Researcher: The target is mitochondrial tyrosyl-tRNA synthetase from Liberibacter.

Target sequence: MGYKKGMEKELENTLDWQQIGQRFRDLRERYGYKRSDIIKKTDDQGGAVYKYEAGAQPASTNYALFLRNTFGASFDWLYDGVEAKIKSSDRIKKRLINPIEIGERIKKFRKEEGMTLKEFGEWVGLPVSTVSTYERGISAPEIKTALKIKRALGKPLDWIYFGDEPIIPKKNRLQAKQIKSNQIKSNQIKSNQSSPESKKKSRL

Starting minibinder sequence: SMTPEQIHEELFEQALDLIASKLANKGVHDAKELPAEHLEYFEEFKKMTIEELEEEVAALKAEVAKLKIANGEDPDAQ

Predicted structure:
């Protein structure tokens, strides 16, 4: 198994939507915007913005997209609390959430890694049908799912959602290529993980 | 040459690509229903034999081409 390369420790807890909401609120207030301004700009439902900021409802990607495009906030900072180093030319671009483009990036990554849908789903920790839904642009990943993808692939949320390229030092670039190649060779795994369970392993 | 499992996997993914294209090219009443609709096809195609998938892929290719022409698009475009 390689046990579960995507079987990093299970997310022990749900996302801290109160902390996330606070980062949204802080940014909106820092730039002098009222909640009603956000509703007008994002087509969000009336009254939803205060629920996002209080953590009573998961903060919408429409709101996050507005903050990104207007103030340069990354999805990685807003939702994960850590800043990804992104090329300046990508950070200043106004972006859209395009499920087709997102799916094409995920599918291309999976194909370059030499994985079937099943192997990829097991690696990332997602149902195989869900991976198919994303790769074919039927729906964009929700933030909770996108974080699973981020942690498995080592790609920032801004790459997943927008194709923004991370800044990677030359030494780390070489190491990343080797790690990825080794993962492909050793990883033929995941339903159960573990889990094997049954499975897999017979191949090709 | 490909094993039967590899052939099945290739046809399965082709069918999934084509049904996604079909769903994208028809007039969708409710975009929120697309994931559930896709899941139904996913489970259906997963159960099919290689021969059944070959027939399904051929039928879907023809159907998608007709829809793209009706939409004023190149039927061979991805």
């Amino acid at each position: 198994m390689g046990y579960k390369k995507g079987m990093e420790k299970e997310l022990e807890n749900t996302l801290d939507w109160q902390q996330i909401g606070q980062r949204f609120r802080d940014l909106r207030e820092r730039y002098g915007y009222k909640r009603s301004d956000i509703i007008k700009k994002t087509d969000d439902q009336g009254g939803a913005v205060y629920k996002y900021e209080a953590g009573a409802q998961p903060a919408s990607t429409n709101y996050a997209l507005f903050l990104r495009n207007t103030f340069g906030a990354s999805f990685d900072w807003l939702y994960d609390g850590v800043e990804a180093k992104i090329k300046s030319s990508d950070r200043i671009k106004k972006r859209l959430i395009n499920p087709i483009e997102i799916g094409e990036r995920i599918k291309k990554f999976r194909k370059e890694e030499g994985m079937t849908l099943k192997e990829f789903g097991e690696w990332v920790g997602l149902p195989v049908s869900t991976v198919s839904t994303y790769e074919r642009g039927i729906s964009a990943p929700e933030i909770k799912t996108a974080l699973k993808i981020k942690r498995a692939l080592g790609k920032p949320l801004d790459w997943i959602y927008f194709g923004d390229e991370p800044i990677i030092p030359k030494k780390n670039r070489l190491q990343a290529k080797q790690i990825k190649s080794n993962q492909i060779k050793s990883n033929q795994i995941k339903s159960n993980q573990s889990s094997p369970e049954s499975k897999k392993k017979s191949r090709l | 040459s490909m094993t039967p499992e590899q052939i099945h996997e290739e046809l399965f993914e082709q069918a999934l690509d084509l049904i996604a294209s079909k769903l994208a090219n028809k007039g969708v009443h409710d975009a929120k229903e697309l994931p559930a609709e896709h899941l139904e096809y996913f489970e259906e195609f997963k159960k099919m034999t290689i021969e059944e998938l070959e027939e399904e892929v051929a039928a879907l290719k023809a159907e998608v081409a007709k829809l793209k022409i009706a939409n004023g698009e190149d039927p061979d475009a991805q």

Modeller: All structures and binding outcomes here are computed predictions, not experimental measurements.

Researcher: The first step is E13P, in the binder's first helix. Glu13 forms salt bridges with the target's Arg110, Lys111 and Arg136 and rests against its Leu117. What does proline do?

Modeller: The mutation is strongly disfavored by the calculation, so the starting design remains the reference, the best so far and the basis for the next step. No reliable bound arrangement emerges. Proline removes the negative charge facing a basic patch and also tends to break helices, and either could explain the loss.

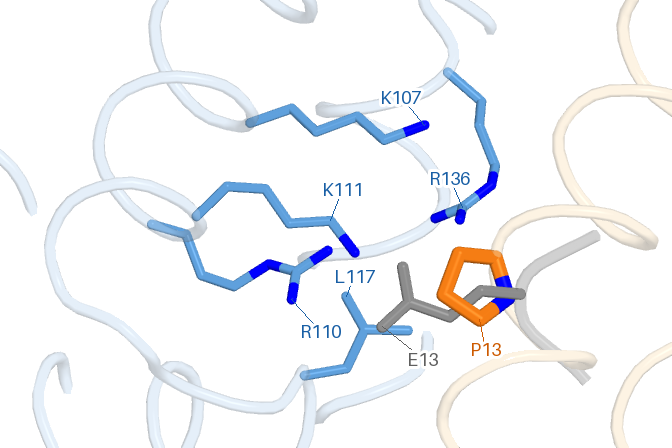
E13P overlaid on the reference pose, with the old side chain gray, the new one orange, and target residues including Arg110, Lys111 and Arg136 blue. Here and below, any dashes link polar atoms that lie close in one sampled model; the text counts only contacts that most of the models share.

Researcher: Along the same helix, Leu16 lies against the target's Arg136. How does L16W fare?

Modeller: It gives a much poorer predicted binder, with no dependable placement on the target. Tryptophan's double ring is probably hard to accommodate where leucine fits.

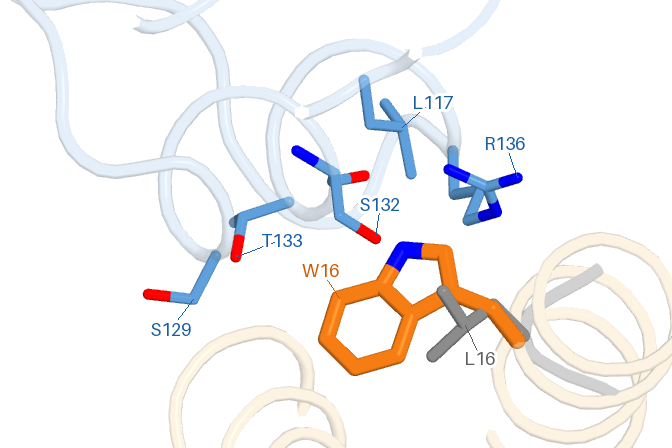
L16W overlaid on the reference pose, near target Leu117, Ser132 and Arg136.

Researcher: What about E9L together with L34K? The binder's Glu9, in the first helix, touches target Thr116, while its Leu34, in the second, only grazes target Ile138.

Modeller: The predicted effect is strongly negative, and the complex cannot be modelled with confidence. Removing an acid and adding a lysine both make the binder more positive, which may suit this basic site poorly, but this step cannot separate the two mutations.

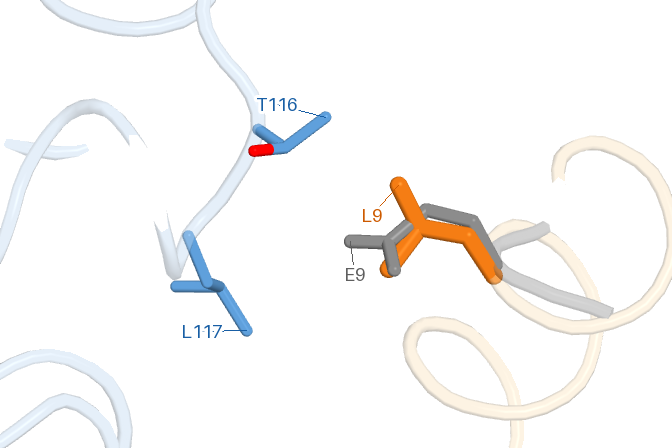
E9L overlaid on the reference pose, beside target Thr116 and Leu117.

Researcher: And E9W alone, replacing that same glutamate next to the target's Thr116?

Modeller: The calculation heavily disfavors it and finds no trustworthy pose. Changing position 9 is therefore enough to do harm. Both replacements are hydrophobic, which suggests that the spot suits a polar or acidic side chain.

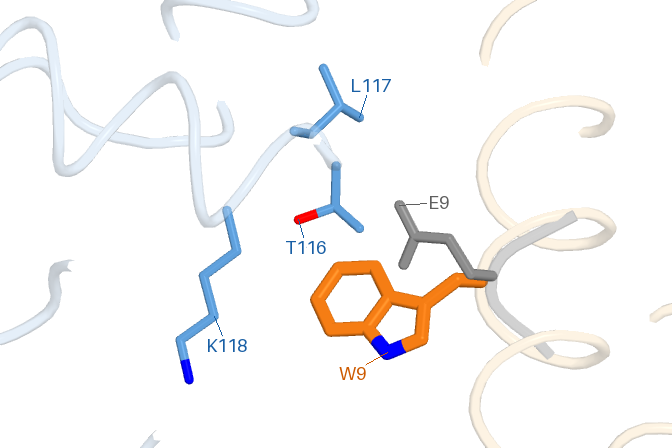
E9W overlaid on the reference pose, beside target Thr116, Leu117 and Lys118.

Researcher: Ala20, in the binder's first helix, also sits against target Arg136. What happens with A20Y?

Modeller: This variant is a far poorer predicted binder, and its position on the target is uncertain. Alanine's methyl group likely allows a close approach that a tyrosine ring would obstruct.

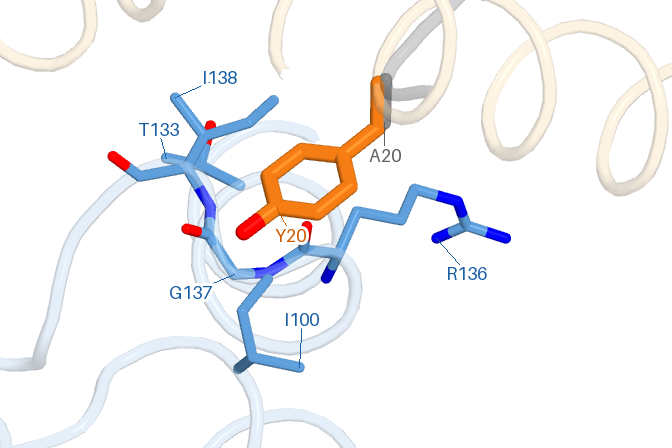
A20Y overlaid on the reference pose, near target Ile100, Arg136 and Ile138.

Researcher: One helical turn further on, the binder's Ala24 has no consistent contact with the target. What does A24R do?

Modeller: It is favored by the calculation and becomes the reference. Arg24 lies against target Ile100 and hydrogen-bonds to the backbone of target Arg136. The long side chain seems to span a gap that alanine cannot, offering a nonpolar stem for packing and a polar tip for the backbone.

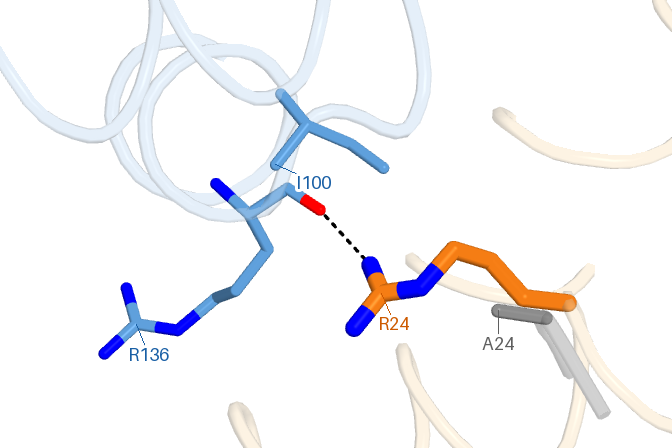
A24R with target Ile100 and Arg136.

Researcher: With Arg24 in place, the next step is E13M. The binder's Glu13 still pairs with target Arg110, Lys111 and Arg136 and touches Leu117, but it also lies near the target's like-charged Glu135.

Modeller: Here the predicted effect is sharply negative, and no convincing complex forms. Methionine would avoid any repulsion from that acid, but the salt bridges apparently matter much more.

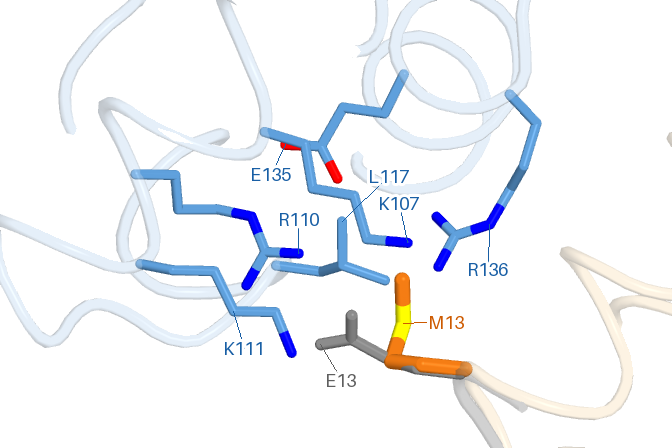
E13M overlaid on the reference pose, among target Arg110, Lys111, Glu135 and Arg136.

Researcher: How does E13Y do, replacing the same salt-bridging glutamate?

Modeller: The calculation strongly disfavors it too, with no well-defined pose. Tyrosine can pack and form hydrogen bonds, but a neutral ring is probably no substitute for a carboxylate among these positive charges.

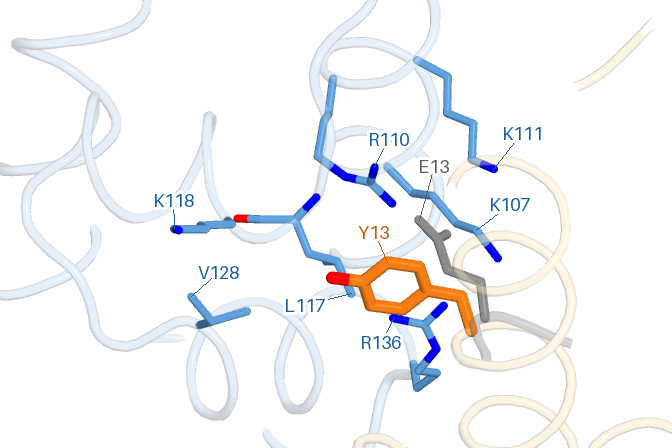
E13Y overlaid on the reference pose, among target Arg110, Lys111, Leu117 and Arg136.

Researcher: L16H changes the binder leucine that leans on target Arg136. What is the result?

Modeller: A much poorer predicted binder, which cannot be placed reliably. Histidine is smaller than tryptophan, so bulk alone is unlikely to explain both results. The position may need leucine's branched, aliphatic shape, which neither flat ring supplies.

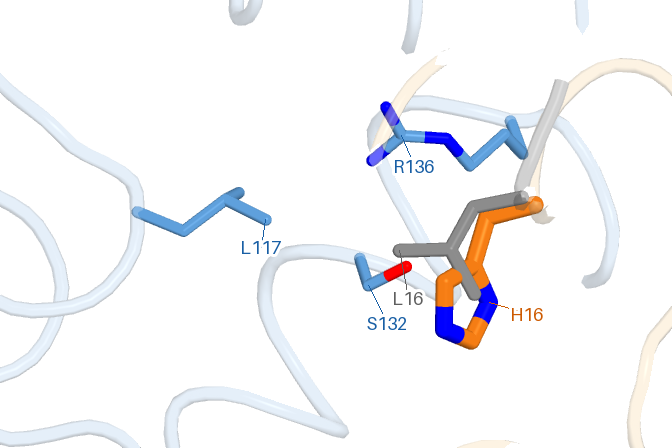
L16H overlaid on the reference pose, near target Leu117, Ser132 and Arg136.

Researcher: In the binder's second helix, Pro35 contacts target Ile138. What about P35E?

Modeller: The predicted effect is about neutral, so the reference keeps its proline. Glu35 still touches target Ile138, and it also packs against and hydrogen-bonds to target Ser139. The added contacts bring no evident gain, perhaps because water competes well for such polar groups.

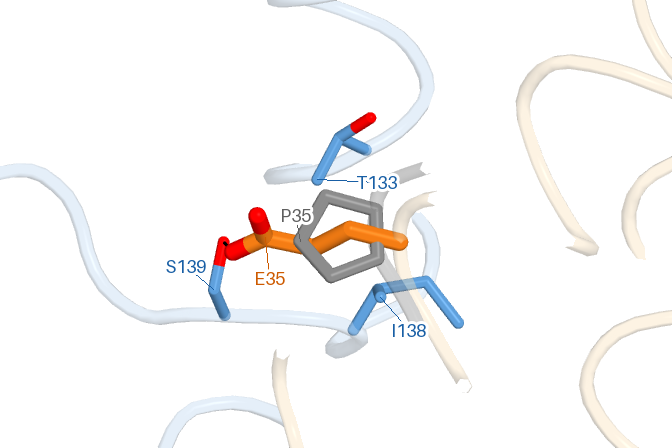
P35E with target Thr133, Ile138 and Ser139.

Researcher: On that helix, His38 hydrogen-bonds to the target's Ser132 and nestles against its Ser132, Thr133 and Ile138. How does H38F compare?

Modeller: It makes a better predicted binder, and the reference now carries both A24R and H38F. Phe38 gives up the hydrogen bond, keeps the packing and also reaches target Arg136. Nearby, binder Leu34 settles against target Ile138, and binder Leu39 against target Ser129. More extensive nonpolar packing probably outweighs the lost bond.

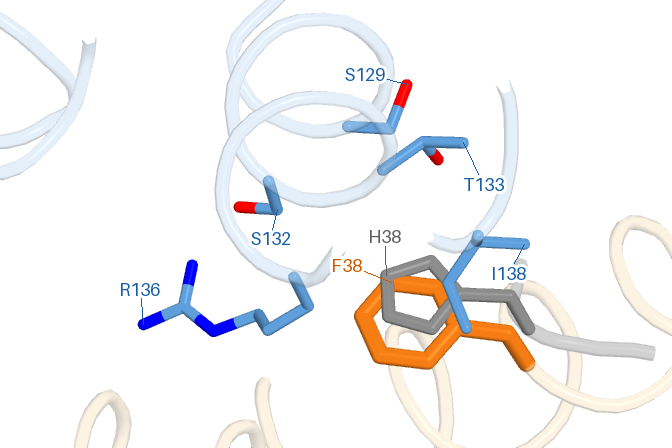
H38F with target Ser129, Ser132, Thr133, Arg136 and Ile138.

Researcher: Next is E13D, shortening the binder acid that bridges to the target's basic patch and touches its Leu117.

Modeller: The calculation disfavors it by a wide margin. Asp13 retains the salt bridges, adds one to target Lys107 and makes a backbone hydrogen bond to target Arg136, while binder Glu10 pairs with target Lys111. Asp13 remains near target Glu135, but the packing against Leu117 is gone. Glutamate's extra methylene may provide better reach and fit, though the contacts do not fully explain so large a drop.

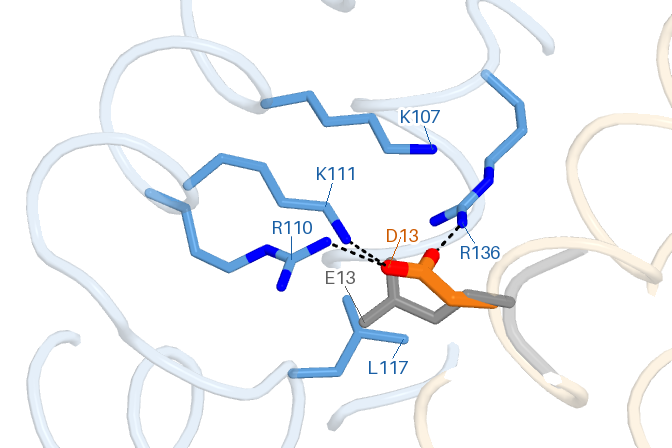
E13D with target Lys107, Arg110, Lys111, Leu117 and Arg136.

Researcher: Asp17, in the binder's first helix, forms salt bridges with target Lys107 and Arg136. What follows from D17R?

Modeller: A large negative predicted effect, with no credible bound pose. Reversing the charge presumably turns attraction to those residues into repulsion.

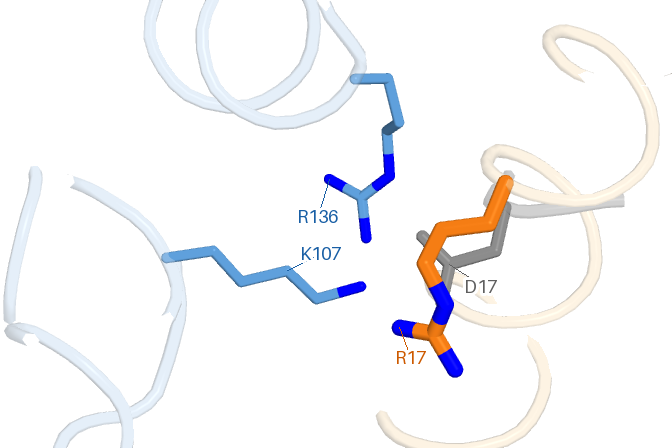
D17R overlaid on the reference pose, beside target Lys107 and Arg136.

Researcher: What does E13S do in place of the glutamate that engages target Arg110, Lys111, Arg136 and Leu117?

Modeller: The variant is a far poorer predicted binder. Ser13 has side-chain and backbone hydrogen bonds to target Arg136 but no salt bridges, and binder Asp17 loses its pairing with target Lys107. Taken together, the mutations at position 13 suggest that both charge and length matter.

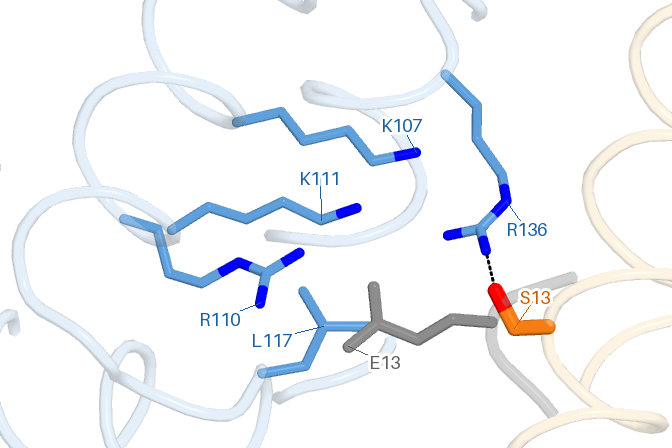
E13S with target Lys107, Arg110, Lys111, Leu117 and Arg136.

Researcher: The neighbouring binder residue, Phe12, makes only glancing contact with target Leu117. How does F12I turn out?

Modeller: It is heavily disfavored by the calculation, which leaves the pose unresolved. That faint contact does not account for the result. The ring may support the binder's own fold, or beta-branched isoleucine may sit poorly in the helix.

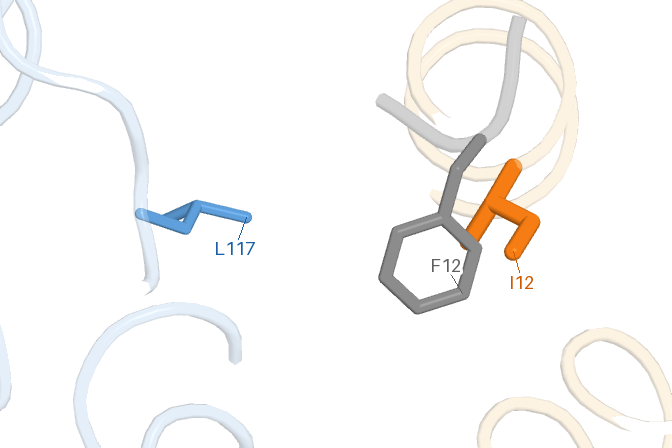
F12I with target Leu117.

Researcher: What about E33A with P35E, both in the binder's second helix? Glu33 has no lasting contact with the target, and Pro35 rests on target Ile138.

Modeller: The predicted effect is positive, and both mutations join the reference. Ala33 has no stable target partner either, Glu35 packs against target Ile138, and binder Leu39 gains contact with target Thr133. A small shift of the helix could be responsible. P35E alone is about neutral, but that comparison lacks Phe38, and E33A never appears alone, so neither mutation can take the credit.

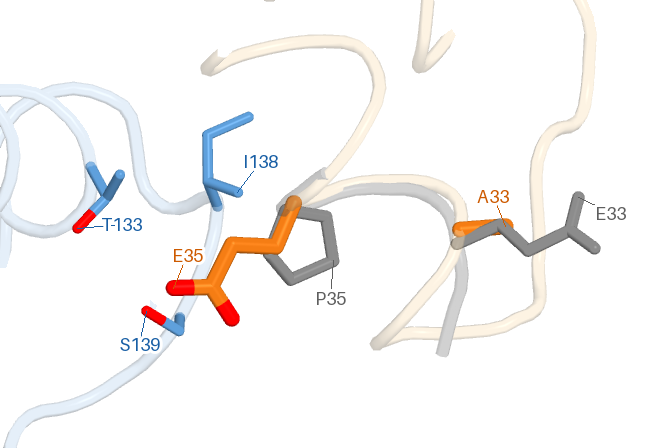
The P35E and E33A variant with target Thr133, Ile138 and Ser139.

Researcher: Which design comes out best overall?

Modeller: The one carrying A24R, E33A, P35E and H38F. It is a far better predicted binder than the start, and its interface is modelled with confidence.

Its sequence is: SMTPEQIHEELFEQALDLIASKLRNKGVHDAKALEAEFLEYFEEFKKMTIEELEEEVAALKAEVAKLKIANGEDPDAQ

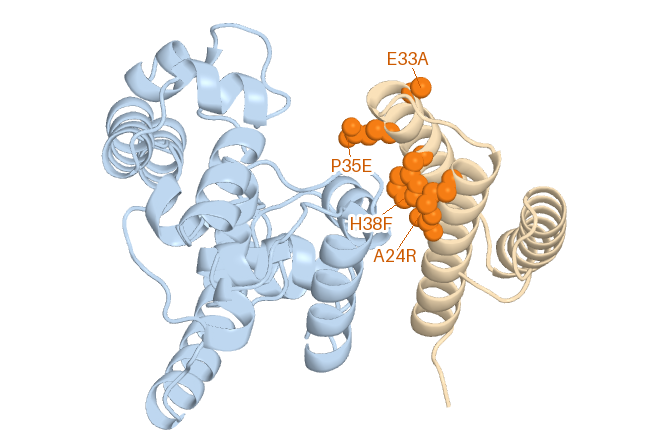
The whole final complex, with the target pale blue, the binder pale orange and the side chains that differ from the start as orange spheres.

Researcher: So what does this target want from a binder?

Modeller: The predictions favor acids facing the target's Lys107, Arg110, Lys111 and Arg136. The binder supplies Asp17 and Glu13, where even aspartate is a poor substitute. Target Arg136 is the hub: besides pairing with these acids, it is flanked by the binder's aliphatic Leu16, small Ala20 and aromatic Phe38. The binder's long Arg24 reaches its backbone and also meets target Ile100. At the other end of the first helix, Glu9 and Phe12 appear worth keeping, with the former hydrogen-bonding to the backbone of target Leu117 in the final model and the latter packing against that residue.

On the second helix, the predictions favor mostly nonpolar packing. Binder Phe38 covers target Ser132, Thr133 and Ile138, supported by its neighbours Leu34 and Leu39, while binder Phe42 lies over target Val128, Ser129 and Ser132. The binder's Ala33 and Glu35 are favored as a pair.

The calculations argue against removing or reversing the binder's interface acids, putting proline at position 13, placing rings at 16 or 20, and assuming that a residue with little target contact is free to change.